Side-chain swaps in an antibody Fv against SdhE

Our target is the FAD assembly factor SdhE from Neisseriales: MTSYDPIELKRIRWRSRRGLLELDLVLEKFFAGPFDQLAPAEIEAYRRVLDLPDTDFLDIVNGKADLEDPEEMAIIAILRSL

We start from this Fv, with each chain numbered sequentially: VH: QVQLQESGPGLVKPSETLSLTCTVSGFSINEYLWHWVRQAPGKGLEWLGVIHHSGATEYNTPFTSRLTISVDTSKNQFSLKLSSVTAADTAVYYCARDYHFYLEHWGQGTLVTVSS VL: EIVLTQSPDFQSVTPKEKVTITCRASQSVGTKLHWYQQKPDQSPKLLIKHASILHSGIPSRFSGSGSGTDFTLTINSLEAEDAATYYCQQDGDVEYTFGQGTKLEIK

The two are predicted to dock like this:
Amino acid sequence: MTSYDPIELKRIRWRSRRGLLELDLVLEKFFAGPFDQLAPAEIEAYRRVLDLPDTDFLDIVNGKADLEDPEEMAIIAILRSL
Amino acid sequence: QVQLQESGPGLVKPSETLSLTCTVSGFSINEYLWHWVRQAPGKGLEWLGVIHHSGATEYNTPFTSRLTISVDTSKNQFSLKLSSVTAADTAVYYCARDYHFYLEHWGQGTLVTVSS
Amino acid sequence: EIVLTQSPDFQSVTPKEKVTITCRASQSVGTKLHWYQQKPDQSPKLLIKHASILHSGIPSRFSGSGSGTDFTLTINSLEAEDAATYYCQQDGDVEYTFGQGTKLEIK
């Protein structure tokens, strides 16, 4: 069964290494298990979240702001639980 | 303010290892990503590779067999080793800080000449 | 590997003119394209990030546009100090690449 593009998965894993330590710690936990449970559409939503600047991304993970897209917010909900 | 300073020997013999250190001041190396870029005399910029402060690296494909980038968090430094050098490796070597996928702070560069 | 091809390689320009430099990517990079200026014997300096966002401290005569594969750096009313080599850089792949450079000289 075809899933998400393996080349894109490698790119996503690399881009998940960020410039802020707090983000790196959350994303480390995300990749320790939860990421592997994502469906392809959820992986694509996560890929879009990775385009956020580090400070915006961290603020959203910390609950200071929300994204408008429900698919992206589902990813944020997972990150907030870690 | 963030400053990056390259240091190391300016002359390296062919077949030996080119070794450079970038010293970071004004900011902790425990954040962001850290790059090496070089420029042969009269030529354009060539990206060599990047290190995350965790030690994870990515290299420009032609260099994967010869290039090692490492980080020493206790000294706030990261380093480049390029083995088996030839005259083609003569270049100015820059270190740079990556913030959100562009290189916003650069060192002044150091010329390394590969010559007998 | 994503190859960036700049045009022109070299341009001799008159002060106050509008100058346009292009960068074409071998595959789409979205807006993951950045522009640098390098003056002789100096380090590169970031000008434009994310295709169109002016970096802090850069004069407003510089602007960037484009997305996907075709990008443009514009200098509106060239100043003498703008004589330099300009590079585009992509982060659409894990491996960053630079264009070959565009050298601007003052007539």

Every structure and outcome here reflects how a computer model sees the interface, and none is a laboratory measurement.

We begin with VL G92L, in CDR-L3, and it ranks higher than the starting design. The glycine makes a backbone hydrogen bond to the target's Arg11. Leucine rests against that arginine instead, while VL Val94 loses touch with it. Arginine has a long hydrocarbon stem, so a nonpolar neighbor is plausible. This mutant becomes the template, our best design so far, on which new swaps are made.

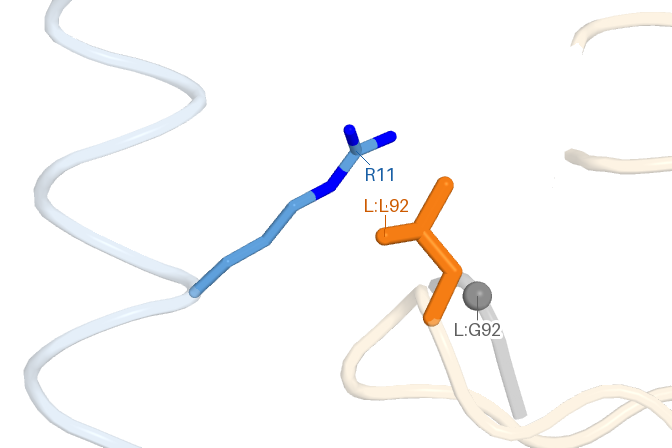
VL G92L beside the target's Arg11, with the old side chain in gray, the new one in orange and target residues in blue. The close-ups each come from a single predicted structure, whose polar contacts are dashed; the description keeps to bonds found in a majority of the models.

VH S54M, in CDR-H2, is predicted to improve binding. Serine only grazes the target's Arg17, whereas methionine lies against its Asp24, and the neighboring VH His53 picks up contact with target Leu21. The longer, flexible side chain probably helps the loop cover more of this helix. We carry Met54 forward in the template.

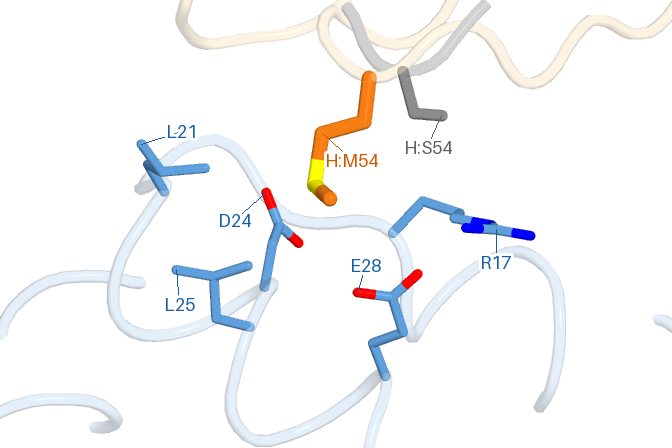
VH S54M with the target's Arg17, Leu21, Asp24, Leu25 and Glu28.

Next comes VH Y32F/H53A, which ranks lower than the template. In CDR-H1, phenylalanine keeps the backbone hydrogen bond to target Gly19, though its packing shifts from Gly19 to Leu20. Alanine gives up the histidine's contact with target Leu21 and its hydrogen bond to Asp24, and VH Glu31 and His52 lose contacts too. Removing the histidine looks the likelier cause, but this pair cannot settle that.

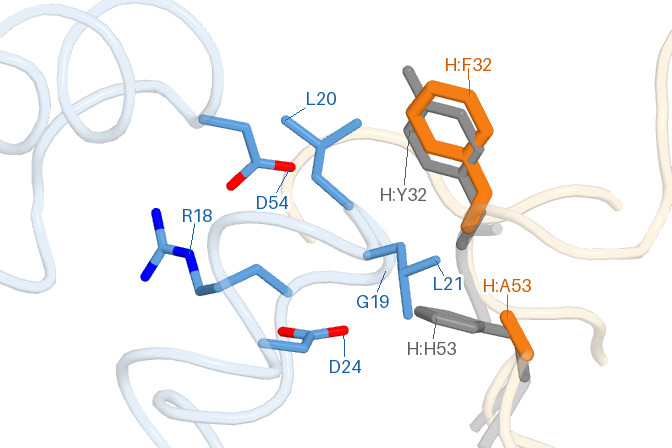
VH Y32F/H53A near the target's Gly19, Leu20, Leu21 and Asp24.

With VH H53P/F101K, the prediction is impaired binding. Proline makes none of the histidine's contacts. In CDR-H3, Phe101 lies against the target's Arg15 and Arg18; lysine keeps Arg15, leaves Arg18, and hydrogen bonds to the backbone of Trp14 and Arg17. Other contacts come and go, and the new bonds apparently fail to cover the combined losses.

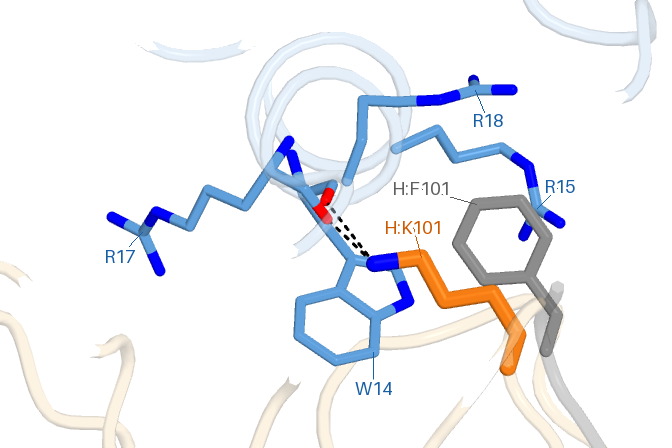
The VH F101K swap among the target's Trp14, Arg15, Arg17 and Arg18.

Over in CDR-L1, VL K32Y ranks lower. The lysine sits close to the like charges of target Arg15 and Arg47, but it also forms a salt bridge with Asp51. Tyrosine removes the repulsion, still touches Arg15, and offers Asp51 a neutral hydrogen bond. The salt bridge seems to be worth more than that relief.

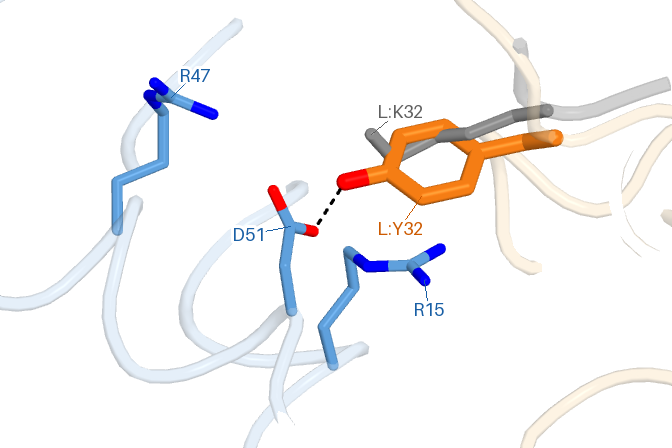
VL K32Y with the target's Arg15, Arg47 and Asp51.

VL V94P leaves the ranking about where it is. Valine and proline both lean on the target's Trp14, and one compact nonpolar side chain appears to serve as well as the other against that ring. A tie does not change the template, so valine stays.

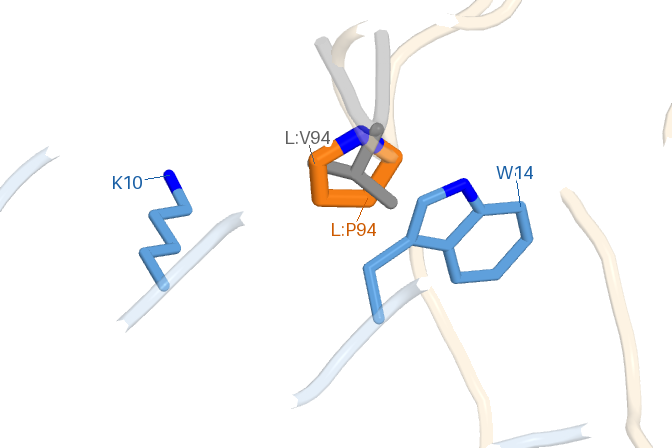
VL V94P next to the target's Lys10 and Trp14.

Now take VL L92D, which is predicted to impair binding. Aspartate trades the leucine's packing for a salt bridge with target Arg11, and VL Gln27 loses its hydrogen bond to that arginine. Notice that VL Asp93 already pairs with Arg11. An adjacent acid may add little attraction while disturbing the existing arrangement.

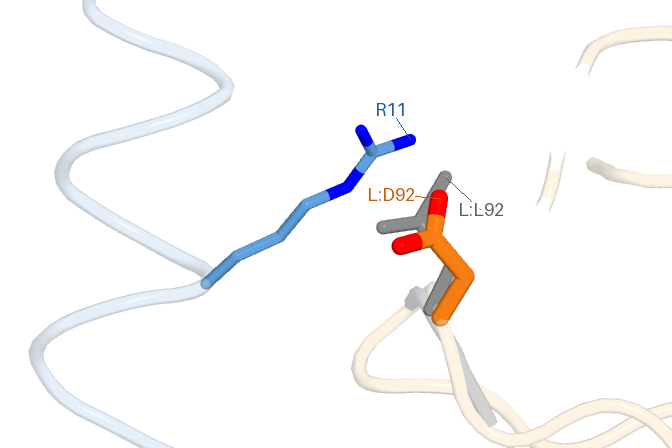
VL L92D alongside the target's Arg11.

At the same position, VL L92Q ranks about level with the template. Glutamine only brushes the target's Glu8 and Arg11, so the leucine's closer packing cannot be the whole story. Perhaps a sizable uncharged side chain is enough here, though the contacts do not show why. We keep leucine.

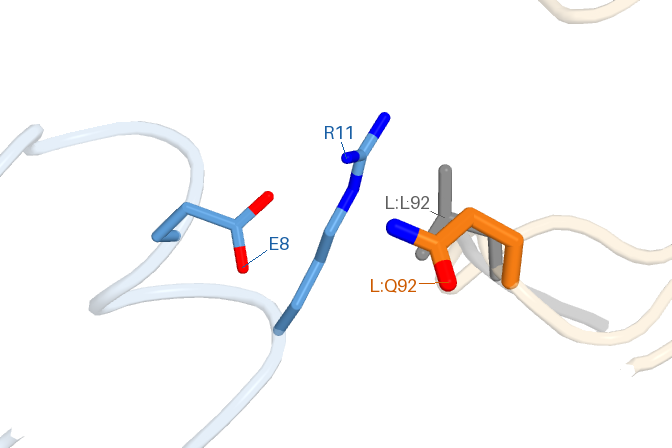
VL L92Q with the target's Glu8 and Arg11.

The mutant VH H53V/VL D93S ranks far lower. Valine loses the histidine's hold on target Leu21 and Asp24, and serine gives up the salt bridge to Arg11. VH Glu31 also comes away from target Leu20 and Leu21. A new salt bridge between VH Glu58 and target Arg17 does not rescue the design. Weakening separate parts of the interface at once may explain the size of the drop, but we cannot divide it between the swaps.

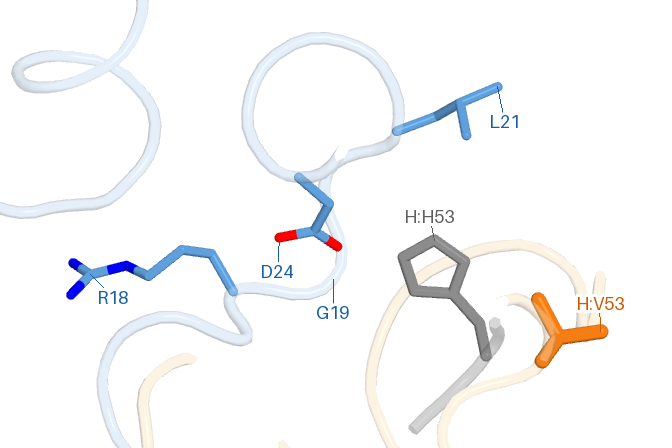
The VH H53V swap near the target's Arg18, Gly19, Leu21 and Asp24.

In CDR-H1, VH E31I is predicted to impair binding severely. Glutamate lies along target Leu20 and hydrogen bonds to the backbone of Leu21, while isoleucine makes only glancing contact with Gly19 and Leu21. Those leucines might suggest a nonpolar partner, but the backbone beside them is polar, and an isoleucine side chain cannot bond to it.

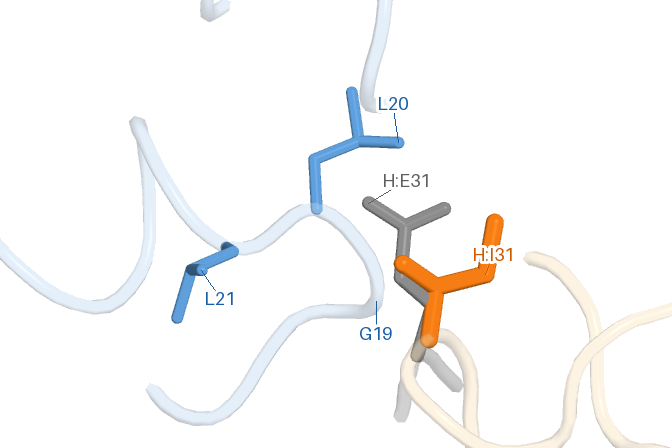
VH E31I beside the target's Gly19, Leu20 and Leu21.

What about VH E31D? It ranks lower. Aspartate preserves both the charge and the hydrogen bond to the target's Leu21 backbone but, being a carbon shorter, loses the contact with Leu20. That suggests reach matters here as well as the acidic tip.

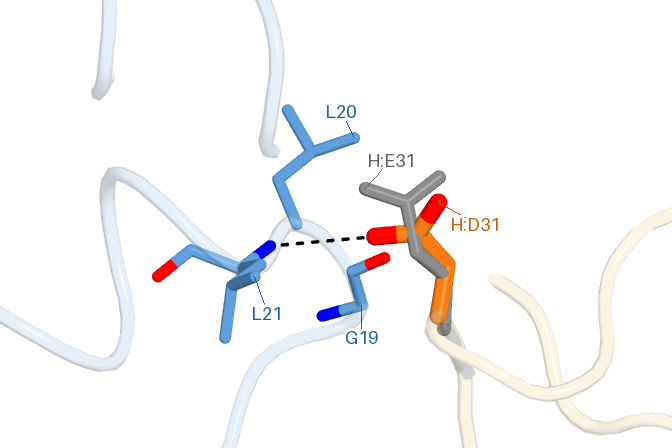
VH E31D with the target's Gly19, Leu20 and Leu21.

For VH E58D/VL L92H, predicted binding weakens. In CDR-H2, the shorter acid exchanges contact with target Trp14 for a salt bridge to Arg17, while histidine, like leucine, sits against Arg11. Elsewhere, VH His52 loses its bond to the target's Arg18 backbone, and VL Lys32 its salt bridge to Asp51. These indirect losses may outweigh the new charge pair.

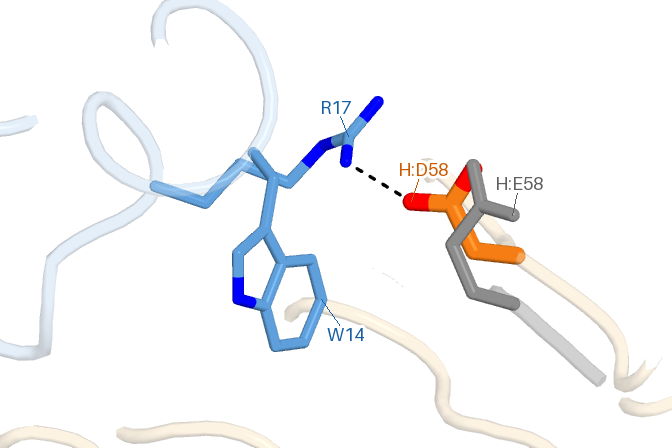
The VH E58D swap with the target's Trp14 and Arg17.

VL L92V/D93M ranks below the template. Both new side chains touch target Arg11, and VL Tyr96 gains contact with Trp14, but the salt bridge from VL Asp93 is gone. Nonpolar contact is probably a poor substitute for a countercharge, although the valine may share responsibility.

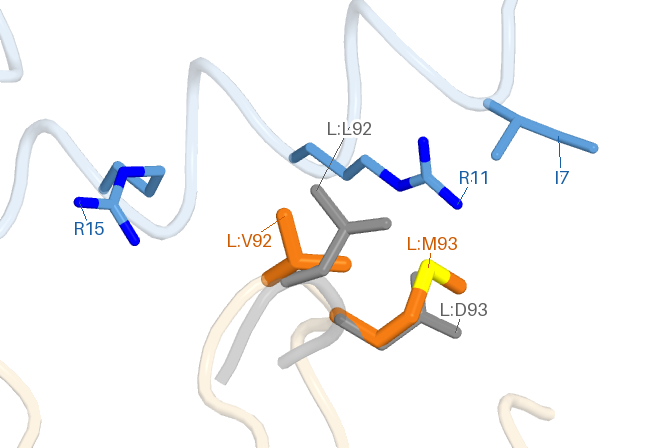
VL L92V/D93M near the target's Ile7, Arg11 and Arg15.

We turn to VH L33Q/D98S, which ranks higher. In CDR-H1, glutamine retains the leucine's contact with target Trp14 and adds hydrogen bonds to the backbone of Arg17 and Arg18. Position 98, in CDR-H3, has no lasting target contact as either residue. Around them, VH His53 settles against target Gly19 and Asp24, and VH Tyr99 against Asp54, while VH Glu31, Tyr32 and Glu58 each shed some packing. An amide meeting the loop's backbone is an attractive explanation, but serine could contribute indirectly. Both swaps enter the template.

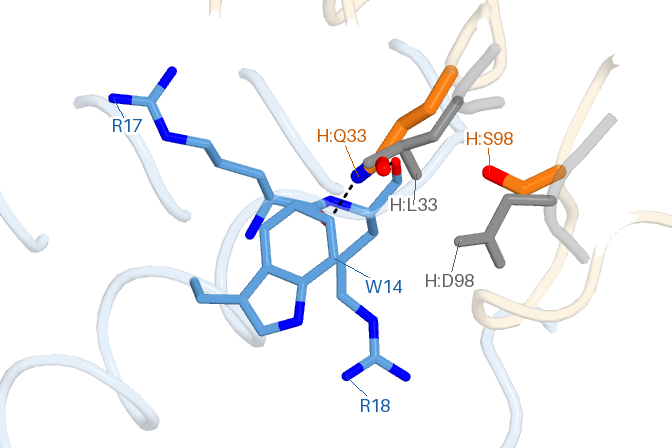
VH L33Q/D98S with the target's Trp14, Arg17 and Arg18.

On this template, VH E31Y is predicted to impair binding. Glutamate touches target Leu21 and bonds to its backbone; tyrosine does neither and scarcely reaches Gly19. VH Gln33 also loses its contact with target Trp14 and its bond to Arg18, so the bulky ring may unsettle the rest of the loop.

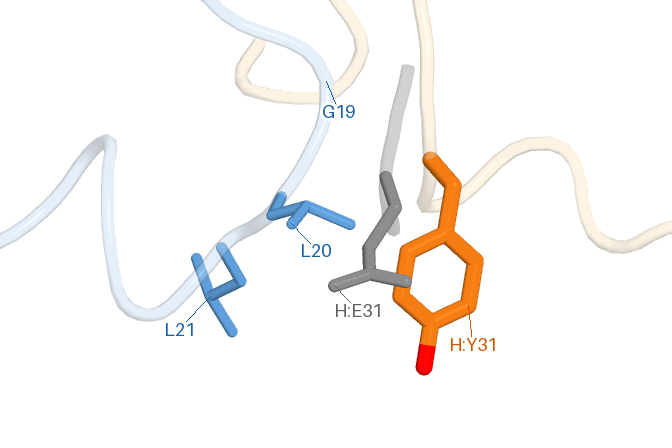
VH E31Y next to the target's Gly19, Leu20 and Leu21.

VL V94Y makes no appreciable difference to the ranking. Tyrosine takes over the valine's contact with target Trp14, and extra contacts appear elsewhere, including a hydrogen bond from VH His100 to the target's Leu52 backbone, without evident benefit. The position seems tolerant of size, and the template keeps valine.

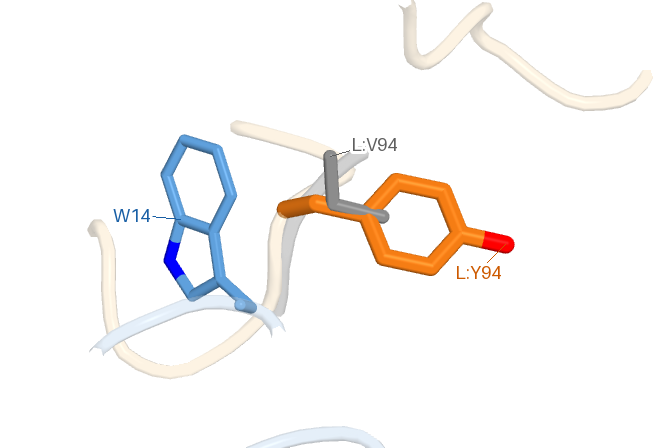
VL V94Y beside the target's Trp14.

The pair VH E31D/Y99E ranks lower. Aspartate keeps the bond to the target's Leu21 backbone but no longer nestles against that residue. In CDR-H3, Tyr99 covers target Leu20 and Asp54, and glutamate replaces that with a negative charge close to Asp54. Repulsion is a reasonable suspect, though E31D alone already lowers the rank of the earlier template.

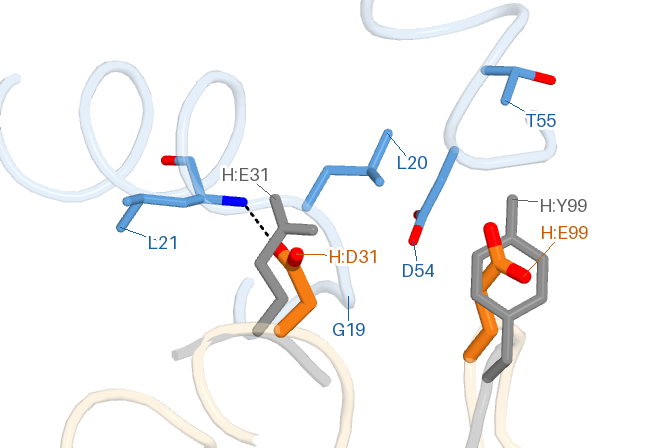
VH E31D/Y99E with the target's Gly19, Leu20, Leu21, Asp54 and Thr55.

VH F101H is predicted to impair binding. In this template, phenylalanine touches the target's Trp14, Arg15 and Arg18, whereas histidine retains only Arg15. VH Gln33 and VL Asp91 also lose contacts with Trp14. The larger, less polar ring presumably fits better between a tryptophan and arginines.

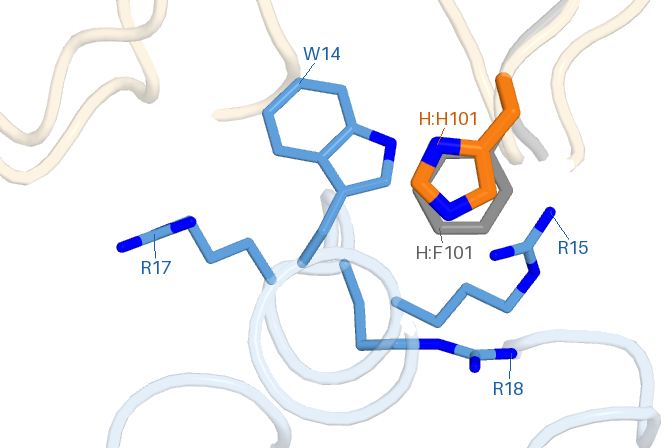
VH F101H among the target's Trp14, Arg15, Arg17 and Arg18.

The best design overall therefore carries VH L33Q/S54M/D98S and VL G92L. It ranks far higher than the start, and its interface is predicted with confidence.

Here is its sequence: VH: QVQLQESGPGLVKPSETLSLTCTVSGFSINEYQWHWVRQAPGKGLEWLGVIHHMGATEYNTPFTSRLTISVDTSKNQFSLKLSSVTAADTAVYYCARSYHFYLEHWGQGTLVTVSS VL: EIVLTQSPDFQSVTPKEKVTITCRASQSVGTKLHWYQQKPDQSPKLLIKHASILHSGIPSRFSGSGSGTDFTLTINSLEAEDAATYYCQQDLDVEYTFGQGTKLEIK

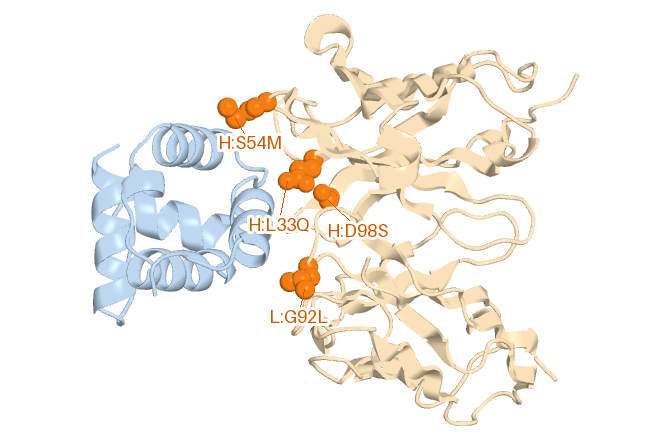
The whole final complex, with the target in pale blue, the binder in pale orange and the side chains that differ from the start as orange spheres.

So what does SdhE want from a binder? From its Arg17 through Leu21, the predictions favor side chains that hydrogen bond to the backbone while also packing. VH Glu31 does this and outranks aspartate, isoleucine and tyrosine. VH Gln33 does it too, though its benefit is seen only together with VH Ser98. At the target's Leu21 and Asp24, they favor VH Met54 beside VH His53; every mutant replacing that histidine ranks lower, although each carries another swap.

Around the target's Trp14, Arg15 and Arg18, the preferred partner is the ring of VH Phe101, with VL Asp91 pairing with Arg15 and VL Lys32 with Asp51. At target Arg11, the favored arrangement is an acid at VL 93 next to leucine or glutamine at VL 92. VL 94 is more forgiving, with valine, proline and tyrosine about equal against Trp14.

The predictions argue against a further acid at VL 92, against trading the VL Lys32 salt bridge for a neutral contact, and, less certainly, against an acid at VH 99 facing target Asp54. They also caution against counting on a new salt bridge or hydrogen bond when it comes at the expense of contacts already in place.